# Mutations in a nanobody against a Sulfolobaceae PepSY domain-containing protein

The nanobody covered a surface of beta strands on its target, a PepSY domain-containing protein from Sulfolobaceae, where aromatic and small side chains lay among charged ones. All structures and binding outcomes described here came from computational prediction, and none was measured.

Target sequence: MDEEIKSITISTLKKLIGDFDINTLEIKFYQSFKDRYDIYGKFQNKDGVYEFAISVDKKGNIKRDHVNLITPRKVIDEIDKKVHSE

Starting binder sequence: QVQLQESGGGLVQPGSSLRLSCAASGFTSSISSMHWVRQAPGKGPEWVSSIILSNGYTNYATSVKGRFSISRDNPSKTLYLQMNSLRPEDSAVYYCAASKSFLGRYFGDYIDYRGQGTQVTVSS

This is the structural model for those sequences.
Amino acid sequence: MDEEIKSITISTLKKLIGDFDINTLEIKFYQSFKDRYDIYGKFQNKDGVYEFAISVDKKGNIKRDHVNLITPRKVIDEIDKKVHSE
Amino acid sequence: QVQLQESGGGLVQPGSSLRLSCAASGFTSSISSMHWVRQAPGKGPEWVSSIILSNGYTNYATSVKGRFSISRDNPSKTLYLQMNSLRPEDSAVYYCAASKSFLGRYFGDYIDYRGQGTQVTVSS
């Protein structure tokens, strides 16, 4: 994974949603344009699993962002309950 | 010049199927993804489905998943949308779209090219 892309992603996500579990960060796809990076991936925090789509210029300014909770913590807990149902 | 032309719309009854086509020409290597977007009267545009050209990965709006299928014929460069089990709420103008950014799924202003649309009306 490109260290520049990882660094920009972490910095941007902290600005958007605050602290999250960096060890859960997964950058699925990215594109580099002359003027910006477009990045898609997932991460987790206490609320659950999020997806993100961000567009960040080369100076670090956020041009577009979409950050959505896709697997709420309650759903994760239900999956864990099924795994431990015996 | 990128050109997109939709066809295959029509007036059908609930439960029917339709297959939309999008003739595409003039693509450059910079086009990353293609999409179907629909717009009902008085509503904003709604993303329906996308396909990433490099790997064929597809994705669907929750409202159509399991009923609609996006595909592309690589030789003819034709994009398709197979719509099954149509409902009145699927009534809209359907647009074929292309984007240089794969984020065109999330951001409408990243759609670089769009056709004129084809009308789908589902009514009893």

Residues are numbered sequentially along each chain, without an antibody numbering scheme. The starting design, which served as the first running best, reached the target almost entirely through its CDR3 loop. All mutations were in the binder.

## S to A at position 32, Y to I at position 106

In CDR1, S32 hydrogen-bonded to target Q31. In CDR3, Y106 lay against target Y40, E51, A53 and H66 and hydrogen-bonded to E51. Introduced into the running best, the pair produced a large loss in predicted binding. No reliable complex emerged. Isoleucine may have covered too little of the ring's patch, though the two effects were not separated.

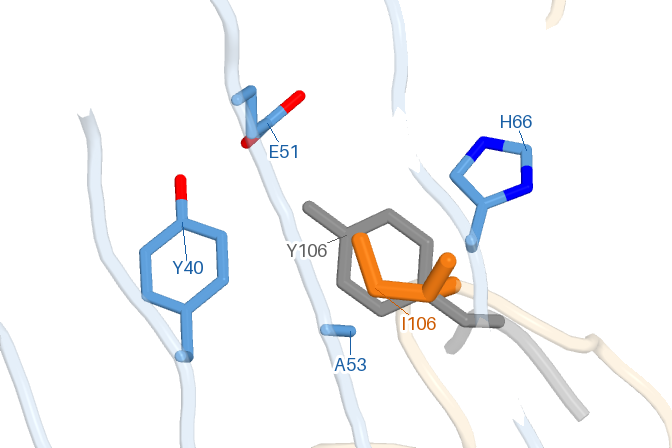
Y to I at position 106, with the old side chain gray, the new one orange, and target Y40, E51, A53 and H66 blue. Dashes in these pictures mark polar contacts in a single prediction; a bond that most other predictions lack is treated as absent in the text.

## K to N at position 100, Y to F at position 106

The backbone of CDR3 residue K100 hydrogen-bonded to target Q31, and Y106 bonded to target E51. With these mutations, predicted binding weakened sharply. The mutant could not be placed with confidence. Asparagine can make the same backbone bond and phenylalanine keeps the ring, so the contacts offered no clear explanation.

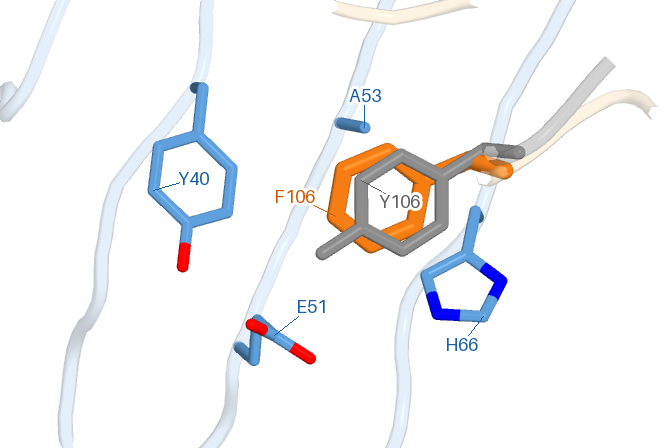
Y to F at position 106, beside target Y40, E51, A53 and H66.

## F to L at position 102, L to T at position 103

In CDR3, F102 touched target F29, Y30, Q31 and Y40, with a backbone bond to Q31, while L103 met target D38 and A53. This mutant's binding was expected to fall far below that of the running best. Its placement was uncertain, perhaps because both replacements removed nonpolar surface from the middle of the interface.

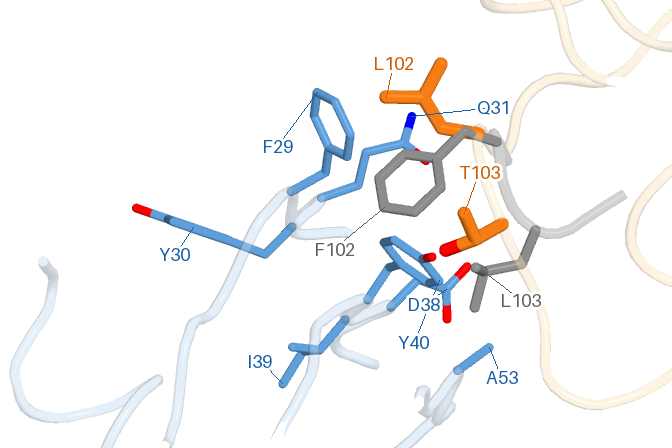
F to L at position 102 and L to T at position 103, overlaid on the earlier pose near target F29, Q31, D38 and A53.

## S to G at position 101, F to L at position 102

S101 rested on target F33 and hydrogen-bonded to target D38, next to where F102 met target F29 and Q31. Compared with the running best, the mutations produced much looser predicted binding. No dependable binding mode was found. Glycine removed a hydroxyl and may have slackened the loop, while leucine lacked the flat aromatic face.

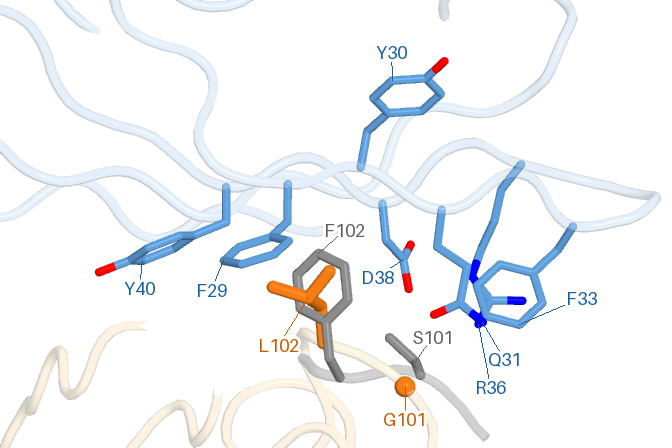
S to G at position 101 and F to L at position 102, near target F29, Q31, F33 and D38.

## L to K at position 103, Y to V at position 110

L103 contacted target D38 and A53. Further along CDR3, Y110 lay against target R36, S55 and R64 and hydrogen-bonded to S55. The changes rendered the modelled binder far less sticky. Its position was unresolved. Valine probably could not span tyrosine's site, and burying lysine may have been costly even near an aspartate.

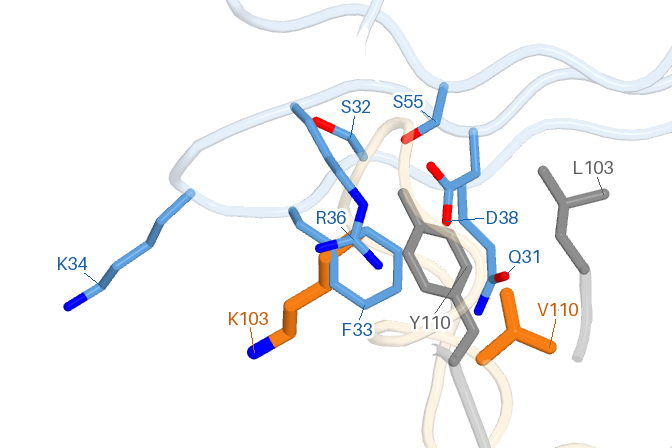
L to K at position 103 and Y to V at position 110, overlaid on the earlier pose near target F33, R36, D38 and S55.

## S to N at position 54, R to G at position 105

Neither S54 in CDR2 nor R105 in CDR3 touched the target consistently. Introduced into the running best, these mutations produced about no net change in predicted binding and were not kept. Their replacements also made no lasting contact, which plausibly explained the tolerance, although binder F102 lost contact with target Y40.

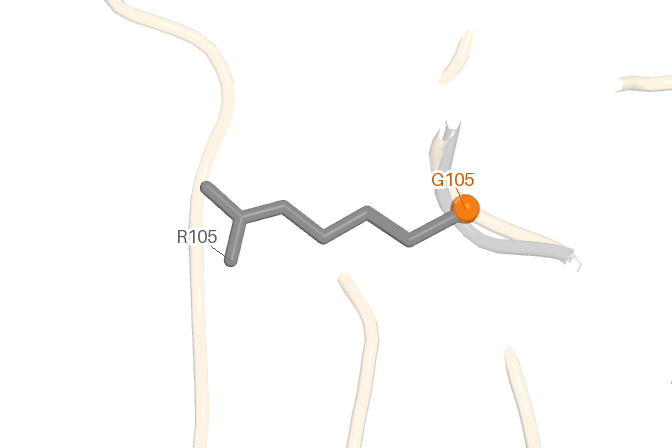
R to G at position 105, with no target residue close enough to draw.

## N to Y at position 59, Y to F at position 106

N59 in CDR2 had no stable target partner, while Y106 sat on target Y40, E51, A53 and H66. With this pair, predicted binding improved, and the mutant became the running best.

F106 kept the same neighbours without the hydrogen bond, and Y59 grazed target F29 and Y40. Binder R105 gained a salt bridge to target E51 and Y110 a hydrogen bond to target R36, while F102 left target Y40. The hydroxyl at 106 thus seemed dispensable. That cast suspicion on asparagine at 100 in the earlier pairing, unless Y59 was compensating here.

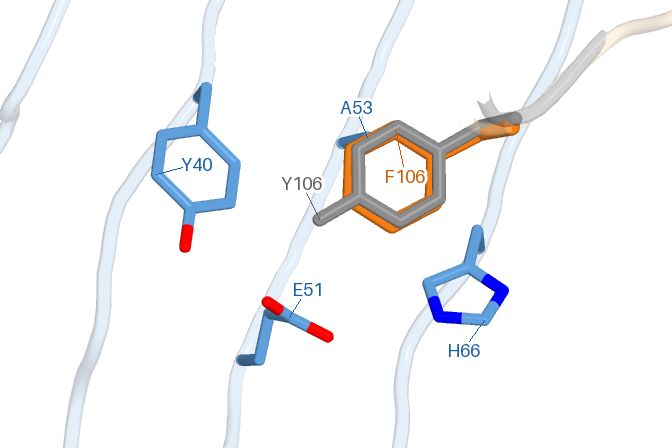
Y to F at position 106, among target Y40, E51, A53 and H66.

## F to L at position 102, L to G at position 103

F102 now rested on target F29 and Q31, and L103 on target D38 and A53. Binding of this mutant was expected to decrease greatly relative to the running best. No trustworthy complex resulted. Removing a ring and a whole neighbouring side chain probably left a hollow against the strands.

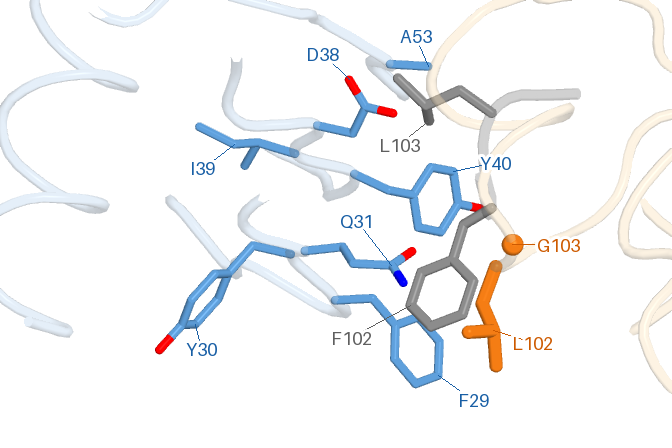
F to L at position 102 and L to G at position 103, near target F29, Q31, D38 and A53.

## F to S at position 102, L to H at position 103

The same two residues covered target F29, Q31, D38 and A53. Compared with the running best, serine and histidine produced far looser predicted binding. The binder had no convincing placement, suggesting that these polar side chains were poor substitutes for hydrophobic packing.

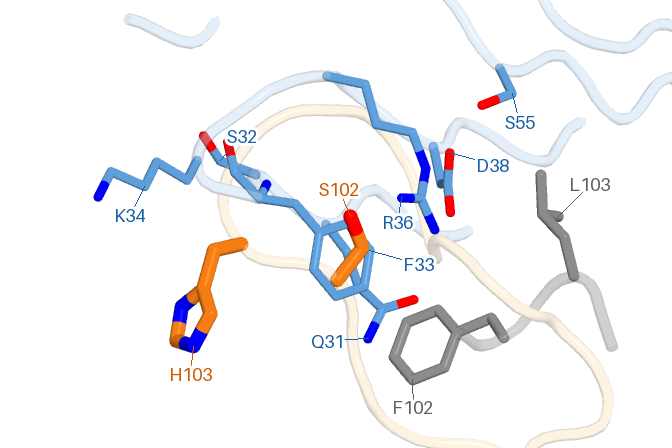
F to S at position 102 and L to H at position 103, overlaid on the earlier pose near target Q31, F33, R36 and D38.

## R to F at position 105, F to N at position 106

R105 paired with target E51, and F106 covered target Y40, E51, A53 and H66. The mutations rendered the binder much less sticky in the prediction.

F105 took over that patch, leaving N106 without a regular partner, and the binder shifted. Its I52 and Y59 settled on target F29 and Y40 respectively, but its F107 lost target A53, R64 and D65. The patch apparently drew in a ring even at the cost of displacing the loop.

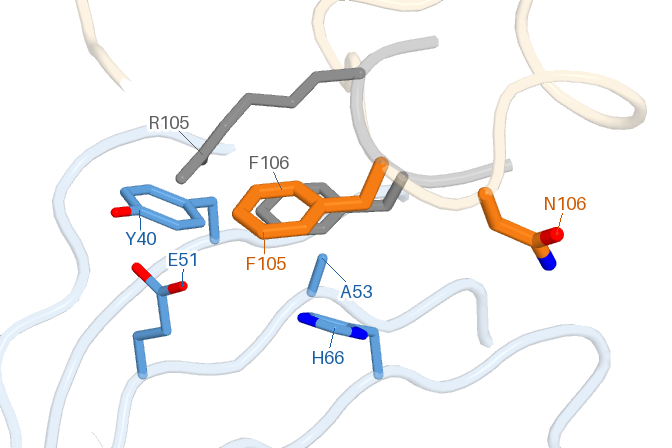
R to F at position 105 and F to N at position 106, beside target Y40, E51, A53 and H66.

## L to Y at position 103, R to Y at position 105

L103 lay against target D38 and A53, and R105 bridged to target E51. Introduced into the running best, the two tyrosines produced a large predicted loss in binding. New contacts could not be assigned reliably. Tyrosine may have been too bulky for leucine's space.

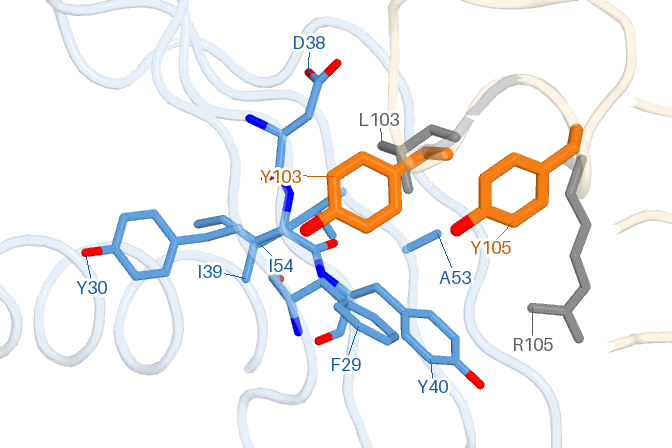
L to Y at position 103 and R to Y at position 105, overlaid on the earlier pose near target F29, D38, Y40 and A53.

## S to F at position 29, R to P at position 105

Binder S29 in CDR1 made no persistent contact, whereas R105 paired with target E51. With these mutations, predicted binding weakened greatly. Neither new residue engaged the target steadily. The salt bridge was gone, but proline's constraint on the CDR3 backbone may have mattered more, and an effect of the phenylalanine could not be excluded.

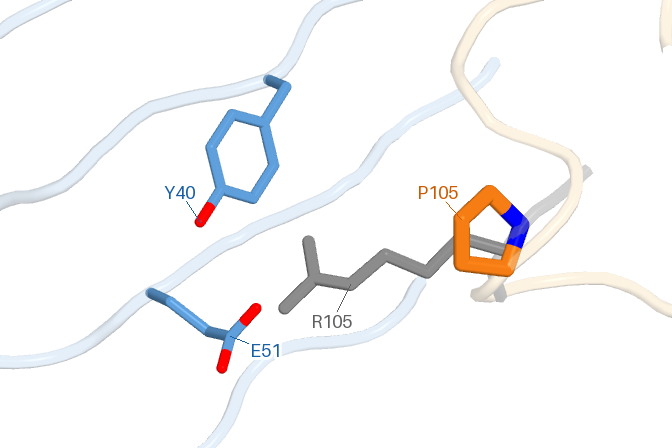
R to P at position 105, near target Y40 and E51.

## G to F at position 104, R to P at position 105

G104 had no consistent target contact, unlike R105 with its bridge to target E51. This mutant was expected to bind far more weakly than the running best. Its orientation was uncertain. Both changes restricted backbone angles, possibly preventing the loop from turning as before.

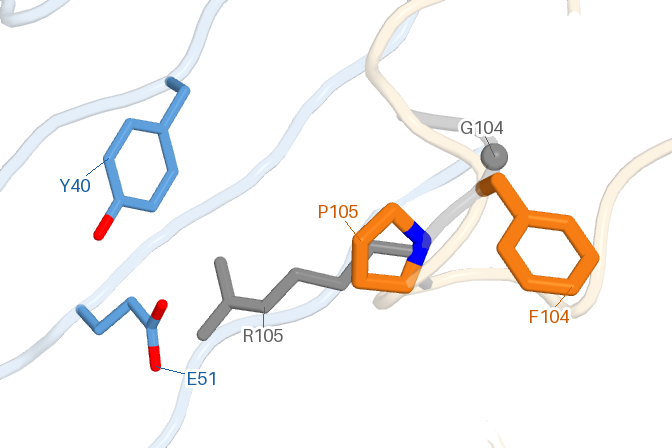
G to F at position 104 and R to P at position 105, near target Y40 and E51.

## S to A at position 32, R to G at position 105

Binder S32 hydrogen-bonded to target Q31, and R105 paired with target E51. Compared with the running best, the mutations produced tighter predicted binding, and both were carried forward.

A32 only brushed target Q31, and G105 had no regular partner. In CDR2, I52 now pressed on target F29, and Y59 on target F29 and Y40. Binder S101 lost target F33, and Y110 its hydrogen bond to target R36. Glycine's flexibility may have let CDR2 settle closer, outweighing the lost polar contacts. It had brought no gain in its earlier pairing, however, so A32 or the mutations kept since then may have contributed.

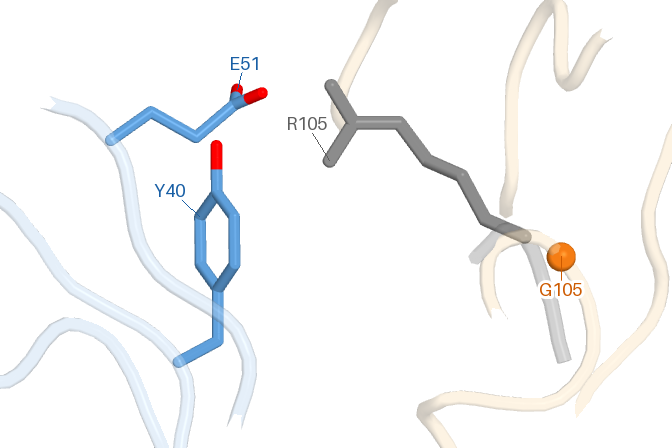
R to G at position 105, near target Y40 and E51.

## F to Y at position 102, L to I at position 103

F102 touched target F29 and Q31, with its backbone bond to Q31, and L103 by now touched target F29, D38 and A53. The pair rendered the modelled binder stickier, making this mutant the running best.

Y102 and I103 kept the same partners, so the contacts did not explain the gain. Preserving an aromatic beside a branched hydrophobic residue may have allowed a subtle improvement in fit.

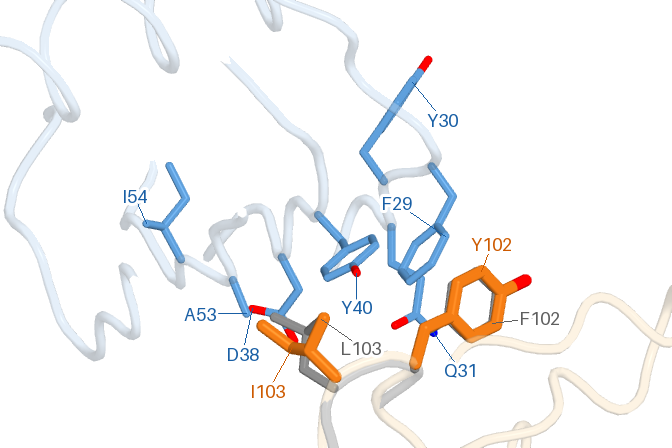
F to Y at position 102 and L to I at position 103, near target F29, Q31, D38 and A53.

## I to R at position 52, Y to W at position 110

I52 leaned on target F29, while Y110 lay against target R36, S55 and R64. Introduced into the running best, these mutations produced a steep loss in predicted binding. No credible complex emerged. Arginine brought charge to a nonpolar contact, and the larger tryptophan lacked the hydroxyl suited to target S55. Either could have been responsible.

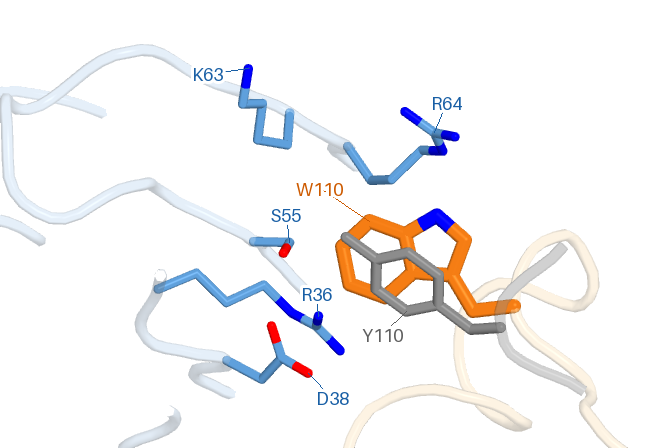
Y to W at position 110, overlaid on the earlier pose near target R36, S55 and R64.

## I to S at position 103, Y to Q at position 110

I103 met target F29, D38 and A53, and Y110 met target R36, S55 and R64. With serine and glutamine, predicted binding weakened severely. The binder's location was ill-defined, probably because two separate packing sites lost nonpolar bulk together.

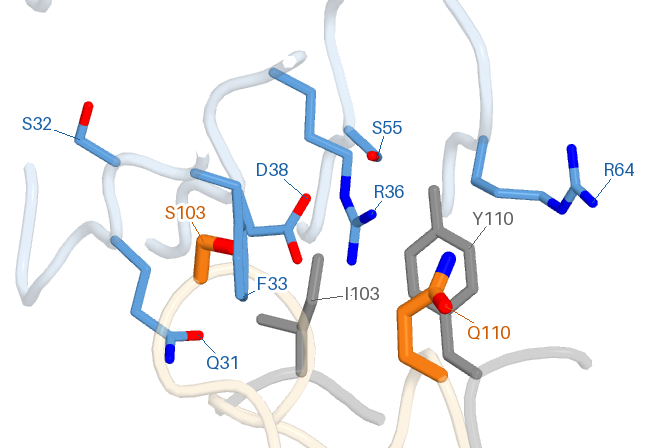
I to S at position 103 and Y to Q at position 110, overlaid on the earlier pose near target R36, D38, S55 and R64.

## S to K at position 101, F to H at position 106

S101 hydrogen-bonded to target D38, and F106 now lay on target Y40, A53 and H66. Binding was expected to drop far below that of the running best. The mutant found no reliable seat. Lysine may have been too long for serine's place despite its complementary charge, and histidine too polar for the ring's patch.

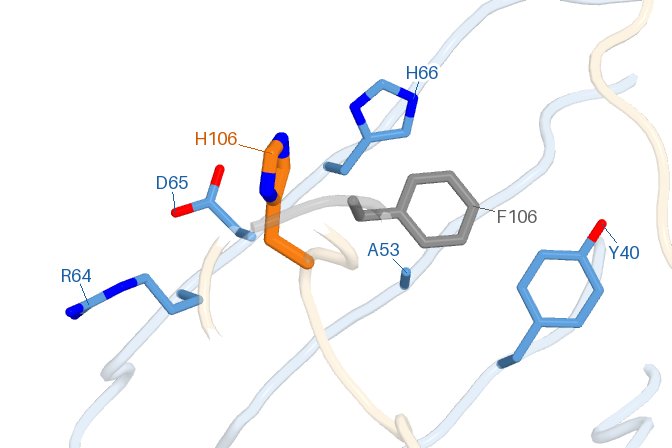
F to H at position 106, overlaid on the earlier pose near target Y40, A53 and H66.

## Y to F at position 57, Y to H at position 102

Y57 in CDR2 and Y102 both touched target F29, and Y102 also held target Q31. Compared with the running best, the pair produced much looser predicted binding. The arrangement of the complex was uncertain. Histidine may have packed less well, though the missing hydroxyl at 57 could also have mattered.

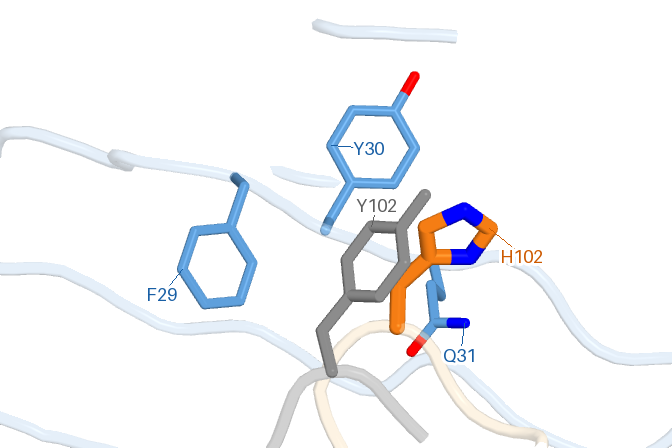
Y to H at position 102, overlaid on the earlier pose near target F29, Y30 and Q31.

## The final design and what the target favored

The overall best was the mutant that introduced Y102 and I103, which also carried A32, Y59, G105 and F106. It was predicted to bind far better than the starting design, with a confidently modelled interface.

Final binder sequence: QVQLQESGGGLVQPGSSLRLSCAASGFTSSIASMHWVRQAPGKGPEWVSSIILSNGYTYYATSVKGRFSISRDNPSKTLYLQMNSLRPEDSAVYYCAASKSYIGGFFGDYIDYRGQGTQVTVSS

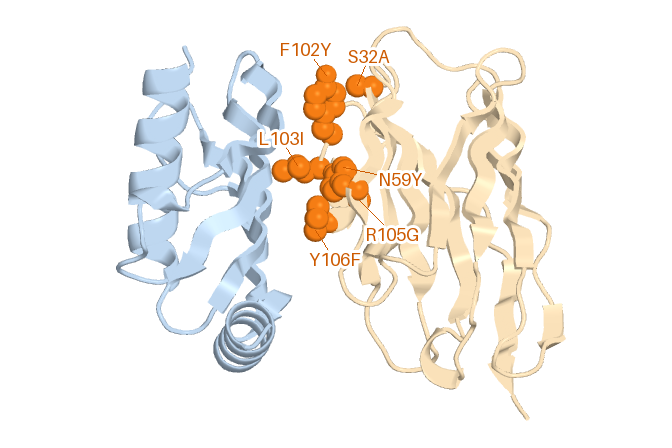
The final complex, with the target pale blue, the binder pale orange, and side chains that differ from the start as orange spheres.

The predictions favored a hydrophobic CDR3 core: a six-membered aromatic ring at 102 against target F29 and Q31, isoleucine or leucine at 103 over target D38 and A53, and phenylalanine or tyrosine at 106 against target Y40, A53 and H66. In CDR2, I52, Y57 and Y59 extended the packing around target F29.

Around this core, the favored designs kept K100 with its backbone bond to target Q31, the small S101 bonded to target D38, and Y110 bonded to target S55. Binder F107 covered target A53, R64, D65 and H66, and D109 formed a salt bridge with target R64, but neither was varied.

Because mutations came in pairs, preferences at single positions remained inferences. The predictions tolerated losing the polar bonds from binder positions 32, 105 and 106. They disfavored mutants with proline at 105, leucine or small or polar residues at 102, a smaller, polar or aromatic residue at 103, a displaced ring at 106, or any tested replacement of S101 or Y110.